# Nanobody variants against a bacterial ferritin-like domain-containing protein

The target, a ferritin-like domain-containing protein from bacteria: MSLSNLQDLYVDELKDLYNAEHQILKALPKMAKAATAPQLKDAFNHHLEETERQVERLEQIFHDLGKTPRGKKCIGMEGLIEEGKELLKEDAEPSVKDAGLISAAQRVEHYEMAAYGTVRTYAQILGYEEQARALQETLNEEGETDHKLTELAQGSINTKAQAEEGDAEQEDMEEDMGDESSMRRNQERSYSR

The starting nanobody, numbered sequentially along its chain: QWQLVESGGGLVQAGGSLRLSCTASGFTVRRRLTGWYRQTAGNEREWVAFIAFAGTTFYADSVKGRFTISRDNAKNTVYLQMNSLKPEDTAVYYCAATKGEYDYGDRPDFYWGQGTPVTVSS

A model of the two together, with the target as the first chain:
Amino acid sequence: MSLSNLQDLYVDELKDLYNAEHQILKALPKMAKAATAPQLKDAFNHHLEETERQVERLEQIFHDLGKTPRGKKCIGMEGLIEEGKELLKEDAEPSVKDAGLISAAQRVEHYEMAAYGTVRTYAQILGYEEQARALQETLNEEGETDHKLTELAQGSINTKAQAEEGDAEQEDMEEDMGDESSMRRNQERSYSR
Amino acid sequence: QWQLVESGGGLVQAGGSLRLSCTASGFTVRRRLTGWYRQTAGNEREWVAFIAFAGTTFYADSVKGRFTISRDNAKNTVYLQMNSLKPEDTAVYYCAATKGEYDYGDRPDFYWGQGTPVTVSS
């Protein structure tokens, strides 16, 4: 296919996204099965339902354009999913594995947010207002999923993963009081930088 | 063991109609890209129509407005209603379904039926 104009690029990017969404549909049930925290399992299962609707929106867009959605493989998403599979092969405690699943899932979501924002803008420029609204709906859903995954990570999952590791290494806190002013500044302001 | 079985082909006069059926066994047509291809002697298989994951239908330009594809998940069957047939529609028609659910790439791997011949005479 020749990319001679914005219309051609728009269609090409939509084909890339269509393939990417189907790769995600295959991955989400496996991620839900691998997750331990119930809220994380629920997030993956809910997003599976959202992703099915996102595919439907893309199919309607292709139908309205008179174009087939086939003919492209999203190499970027293939790489992200493969990295997630490699992470899951490692022998890890359940909470550490859940933290890794969130990491992999958020990379997928940010890839999609970039791509959907791009095609939504192309649709606006090309005058496809109905299509732009459908793409915006998907973009909003991806952003909400990303936010939810961040809340899960910050609320409990990453903290539990750190606590399991930290218990093994931090024993004698009294020996770290040598420089009282420096240590107290570090201890009391052990805020993330 | 998987199988796709087509039926409904035959000889028809130009302007006539035929309905092709394709029933799957050993796997479900649910969540698969399913559709129809056709082939004339000495040529590669030509895409005709497909029904995508969410049920949206797509057609080759040469058959738009004349052919209608549908899917019945409960009967595990895909149909092709062919109206206003032309001699150019003469071919062996093949049912196709992707081997895996959600299997999309630039060259998906398909299960194929045995083919059902359609002849359109003038």

All structures and binding outcomes here were computed predictions, with nothing measured experimentally.

## Ala54 to Asn

The starting design served as the first reference. Its Ala54, in CDR2, lay against target Glu56 and hydrogen-bonded through its backbone to target Glu59. With Asn there, the variant ranked far lower and was dropped. It could not be placed reliably on the target, perhaps because this spot had room only for a small side chain.

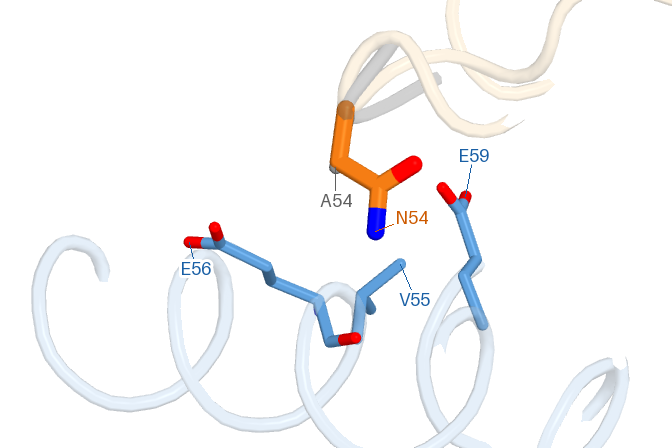
Ala54 to Asn laid onto the reference pose, with the old side chain gray, the new one orange, and target Val55, Glu56 and Glu59 blue. Here and below, any dashes link polar atoms that lie close in one sampled model; only those that persist from model to model count as bonds in the text.

## Phe53 to Tyr and Ala54 to Arg

This variant changed Ala54 along with its neighbor Phe53, whose ring touched target Leu25, Glu52 and Val55. The predicted effect was strongly negative, and no dependable pose emerged. Crowding by Arg would fit the Asn result, although the pair alone could not establish which swap was responsible.

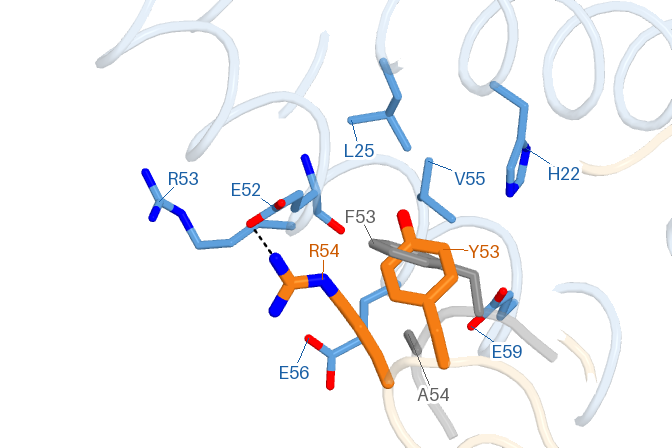
Phe53 to Tyr and Ala54 to Arg, near target Leu25, Val55, Glu56 and Glu59.

## Phe50 to Ser and Phe53 to Val

Two CDR2 rings were replaced: Phe53, and Phe50, which rested on target Thr68, Pro69 and Arg70. The variant scored far below the reference. Its placement was uncertain, plausibly because the smaller side chains buried too little nonpolar surface.

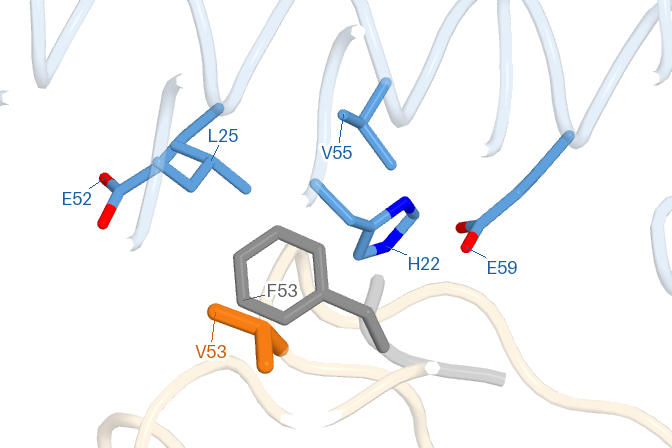
Phe53 to Val, with target Leu25, Glu52 and Val55.

## Tyr102 to Trp and Asp106 to Arg

In CDR3, Tyr102 contacted target His22, Leu25 and Lys26, while Asp106 met target Gly71 and Lys72. With both swapped, the nanobody was predicted to bind much worse and had no convincing pose. Trp may have been too bulky, or Arg may have been repelled by the positively charged target loop.

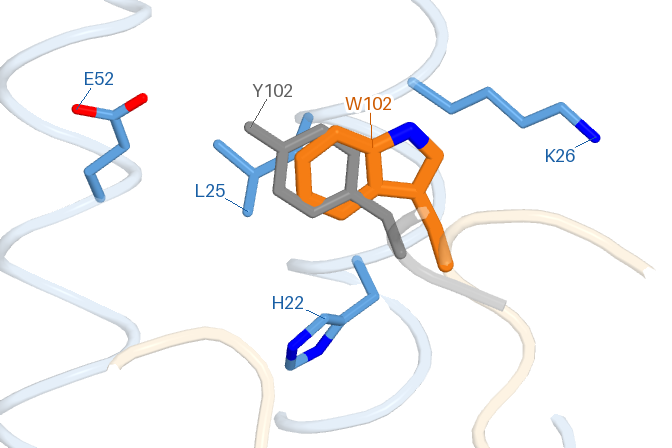
Tyr102 to Trp, with target His22, Leu25 and Lys26.

## Ala54 to Asn and Tyr102 to Asp

Asn again replaced the alanine beside target Glu56, and Asp replaced the tyrosine beside target Leu25 and Lys26. This variant ranked far lower, leaving the starting design as the reference. No reliable complex was modelled. Since Asn54 alone had been so costly, the result said little about Asp102.

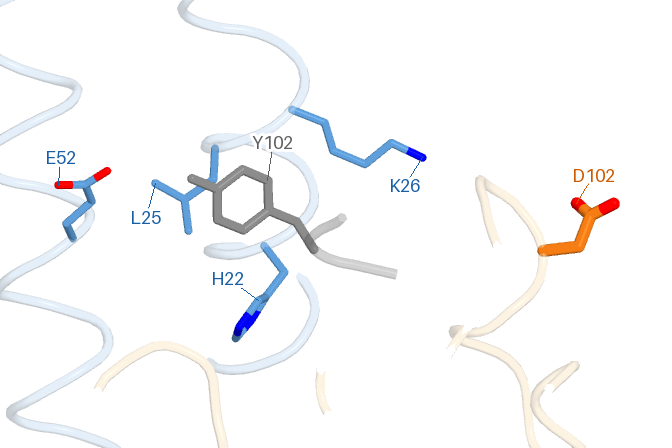
Tyr102 to Asp laid onto the reference pose, with target His22, Leu25 and Lys26.

## Asp106 to Glu

Binder Asp106, next to target Gly71 and Lys72, was lengthened by one carbon with its charge intact. The variant was predicted to bind better and became the reference. Glu106 kept only the Gly71 contact, so the contacts did not explain the gain.

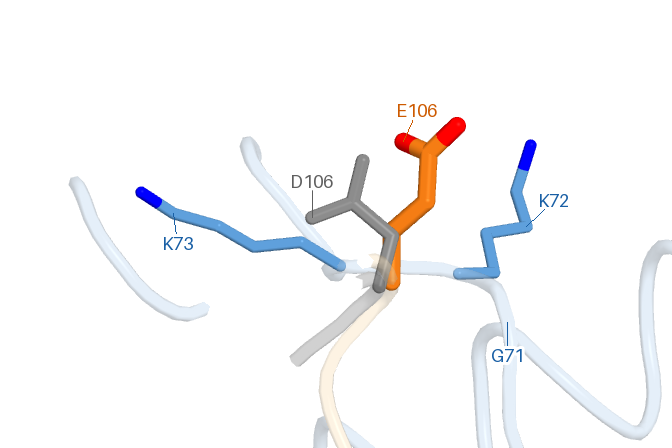
Asp106 to Glu, with target Gly71, Lys72 and Lys73.

## Gly105 to Asp and Glu106 to Pro

Binder Gly105 grazed target Asn19, Arg70, Gly71 and Lys72, and Glu106 rested on target Gly71. The double swap scored below the reference and was set aside. Asp105 brushed target Asn19 and Lys73, while Pro106 lay along target Gly71, Lys72 and Lys73. Despite that broader contact, losing a glycine and adding a proline may have stiffened CDR3 in a less suitable shape.

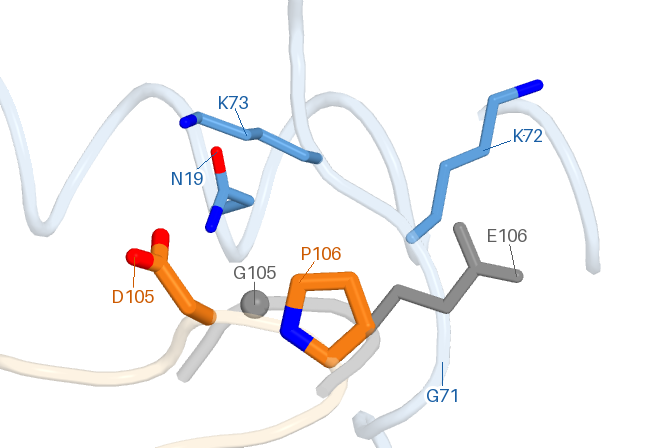
Gly105 to Asp and Glu106 to Pro, with target Asn19, Gly71, Lys72 and Lys73.

## Phe53 to Leu

Here binder Phe53, the ring against target Leu25 and Val55, was changed on its own. The predicted effect was large and negative, with no trustworthy pose. Leucine is hydrophobic too, which suggested that the site needed the flat shape of a ring more than simple greasiness.

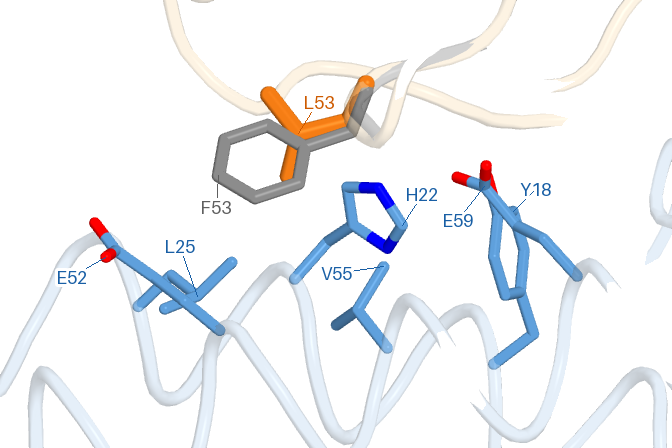
Phe53 to Leu, with target His22, Leu25, Glu52 and Val55.

## Arg30 to Tyr

Arg30, in CDR1, made only glancing contact with target Glu52. The Tyr variant ranked far lower and could not be positioned with confidence. So faint a contact did not account for the loss, though Arg30 may have supplied longer-range attraction to the acidic target helix.

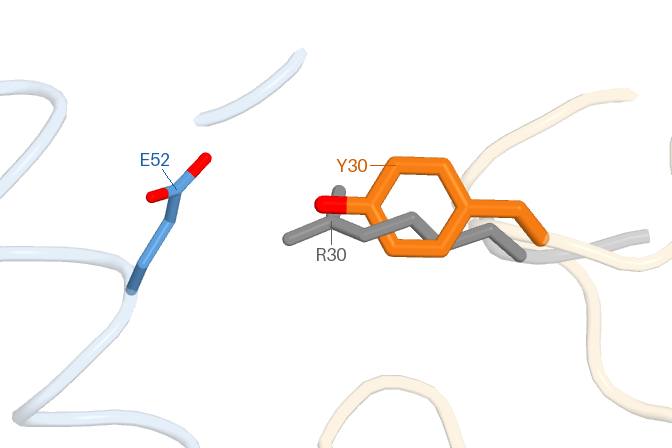
Arg30 to Tyr, with target Glu52.

## Gly100 to Asp

Gly100, in CDR3, had no consistent contact with the target. With Asp there, the variant scored far above the reference and replaced it, carrying Glu106 along. Asp100 formed a salt bridge with target Lys26, and binder Arg31 settled against target Glu52, recovering a salt bridge seen in the starting design. The new charge pair probably helped anchor this side of the interface.

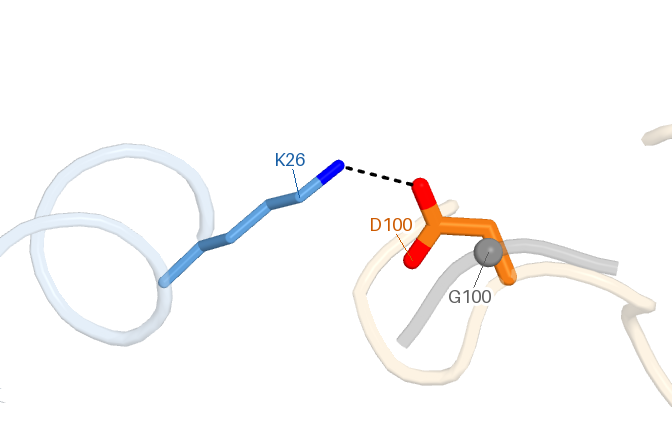
Gly100 to Asp, with target Lys26.

## Tyr104 to Met

Tyr104, also in CDR3, lay against target Tyr18 and His22. The Met variant was predicted to bind far worse, so Tyr stayed. Met104 touched the same residues and added a backbone hydrogen bond with target Gly71, but the salt bridge from binder Asp100 to target Lys26 disappeared. The rigid ring may have held CDR3 in position better than a flexible chain could.

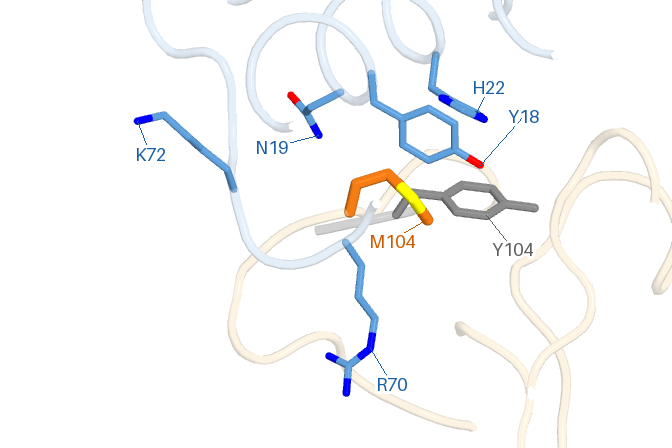
Tyr104 to Met, with target Tyr18, Asn19, His22 and Arg70.

## Gly105 to Thr and Pro108 to Glu

Both CDR3 residues touched the target lightly, Gly105 around Asn19 and Arg70 through Lys72, and Pro108 at Arg70. Together the swaps had a positive predicted effect, and the variant became the reference.

Binder Thr105, Glu108 and Tyr104 each gained a backbone hydrogen bond to target Arg70, while binder Leu33 and Phe110 closed against it. Thr105 also reached target Lys73. The loop seemed to fit better around the arginine, though neither swap could be credited separately.

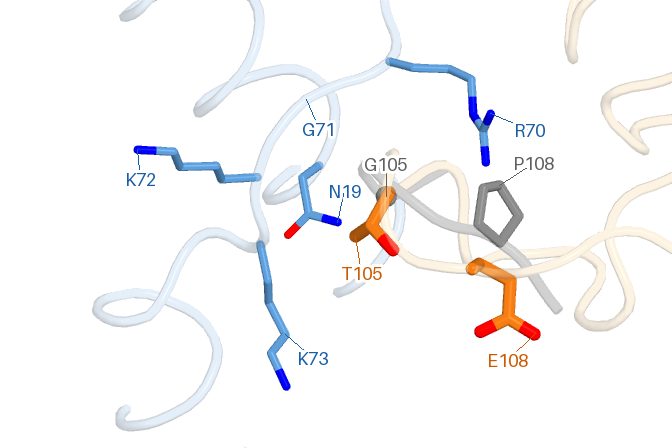
Gly105 to Thr and Pro108 to Glu, with target Asn19, Arg70 and Lys73.

## Phe53 to His

In this reference, binder Phe53 contacted target His22, Leu25, Glu52 and Val55, and its backbone hydrogen-bonded to target Glu59. The His variant ranked about level and was not adopted. His53 kept the Val55 contact and the backbone bond, and hydrogen-bonded to Glu52. That polar interaction may have offset the smaller ring's reduced packing.

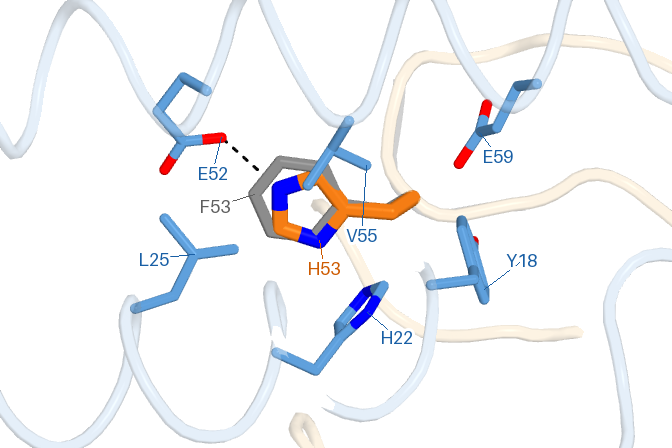
Phe53 to His, with target Glu52, Val55 and Glu59.

## Phe53 to Tyr

The same phenylalanine, set among target His22, Leu25, Glu52 and Val55, next received a hydroxyl group. Predicted binding was essentially unchanged, and Phe was retained. Tyr53 preserved the contacts except that with Glu52. This supported a preference for aromatic rings and pointed to Arg54 as the likelier problem in the earlier pair, although the reference had changed since then.

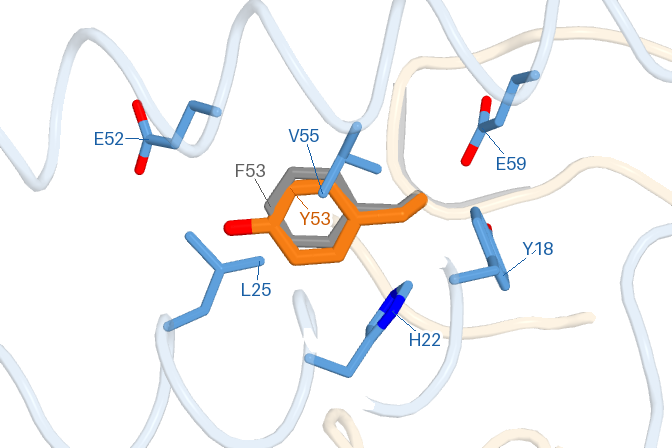
Phe53 to Tyr, with target His22, Leu25, Val55 and Glu59.

## Thr56 to Asn and Tyr102 to Glu

Thr56, in CDR2, hydrogen-bonded to target Glu59 and touched target His63, while binder Tyr102 covered target Leu25 and Lys26. Swapping both put the variant far below the reference. Asn56 still touched Glu59 but lost the hydrogen bond and His63, and Glu102 kept only Lys26. Either the missing bond or the reduced packing could have caused the drop.

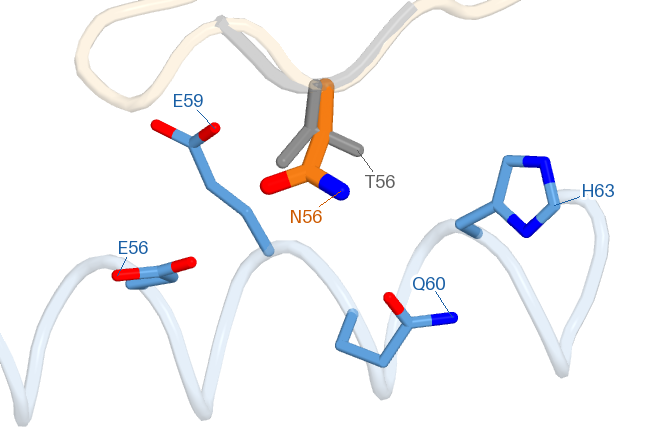
Thr56 to Asn, with target Glu59 and His63.

## The final design

The best design carried Gly100 to Asp, Gly105 to Thr, Asp106 to Glu and Pro108 to Glu. It ranked far higher than the start, with a confidently predicted interface.

Its sequence: QWQLVESGGGLVQAGGSLRLSCTASGFTVRRRLTGWYRQTAGNEREWVAFIAFAGTTFYADSVKGRFTISRDNAKNTVYLQMNSLKPEDTAVYYCAATKDEYDYTEREDFYWGQGTPVTVSS

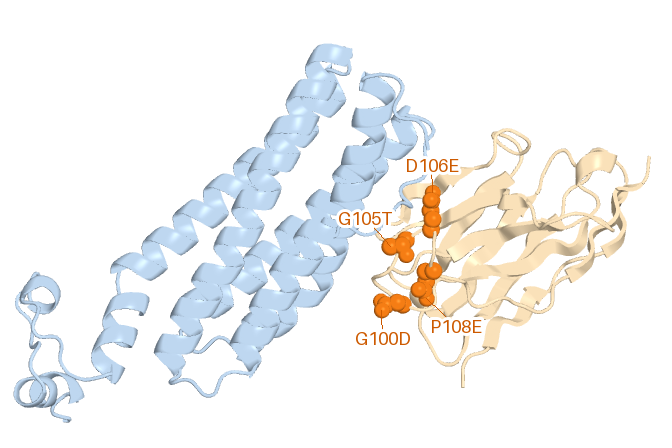
The final complex, with the target pale blue, the binder pale orange and the side chains that differ from the start as orange spheres.

## What this target wants from a binder

Along the target's helices, the predictions favored an aromatic ring at binder position 53, where Phe, Tyr and His ranked alike, and a small Ala at 54. Binder Tyr104 suited target Tyr18 and His22. Binder Thr56 and Tyr102 also appeared worth keeping, though they were changed only in double swaps. Binder Phe58 packed broadly around target Phe62 and His63 but was never varied.

Complementary charge was favored too: binder Asp100 opposite target Lys26, and binder Arg30 and Arg31 near target Glu52. At the target's basic loop, the preferred binder had Glu106 and the pair Thr105 and Glu108, with its CDR3 backbone hydrogen-bonding to target Arg70 and its Leu33, Phe50 and Phe110 packed around that residue.

The predictions argued against larger side chains at binder position 54, nonaromatic replacements such as Leu53 or Met104, and Tyr in place of Arg30. They also disfavored Asp105 combined with Pro106.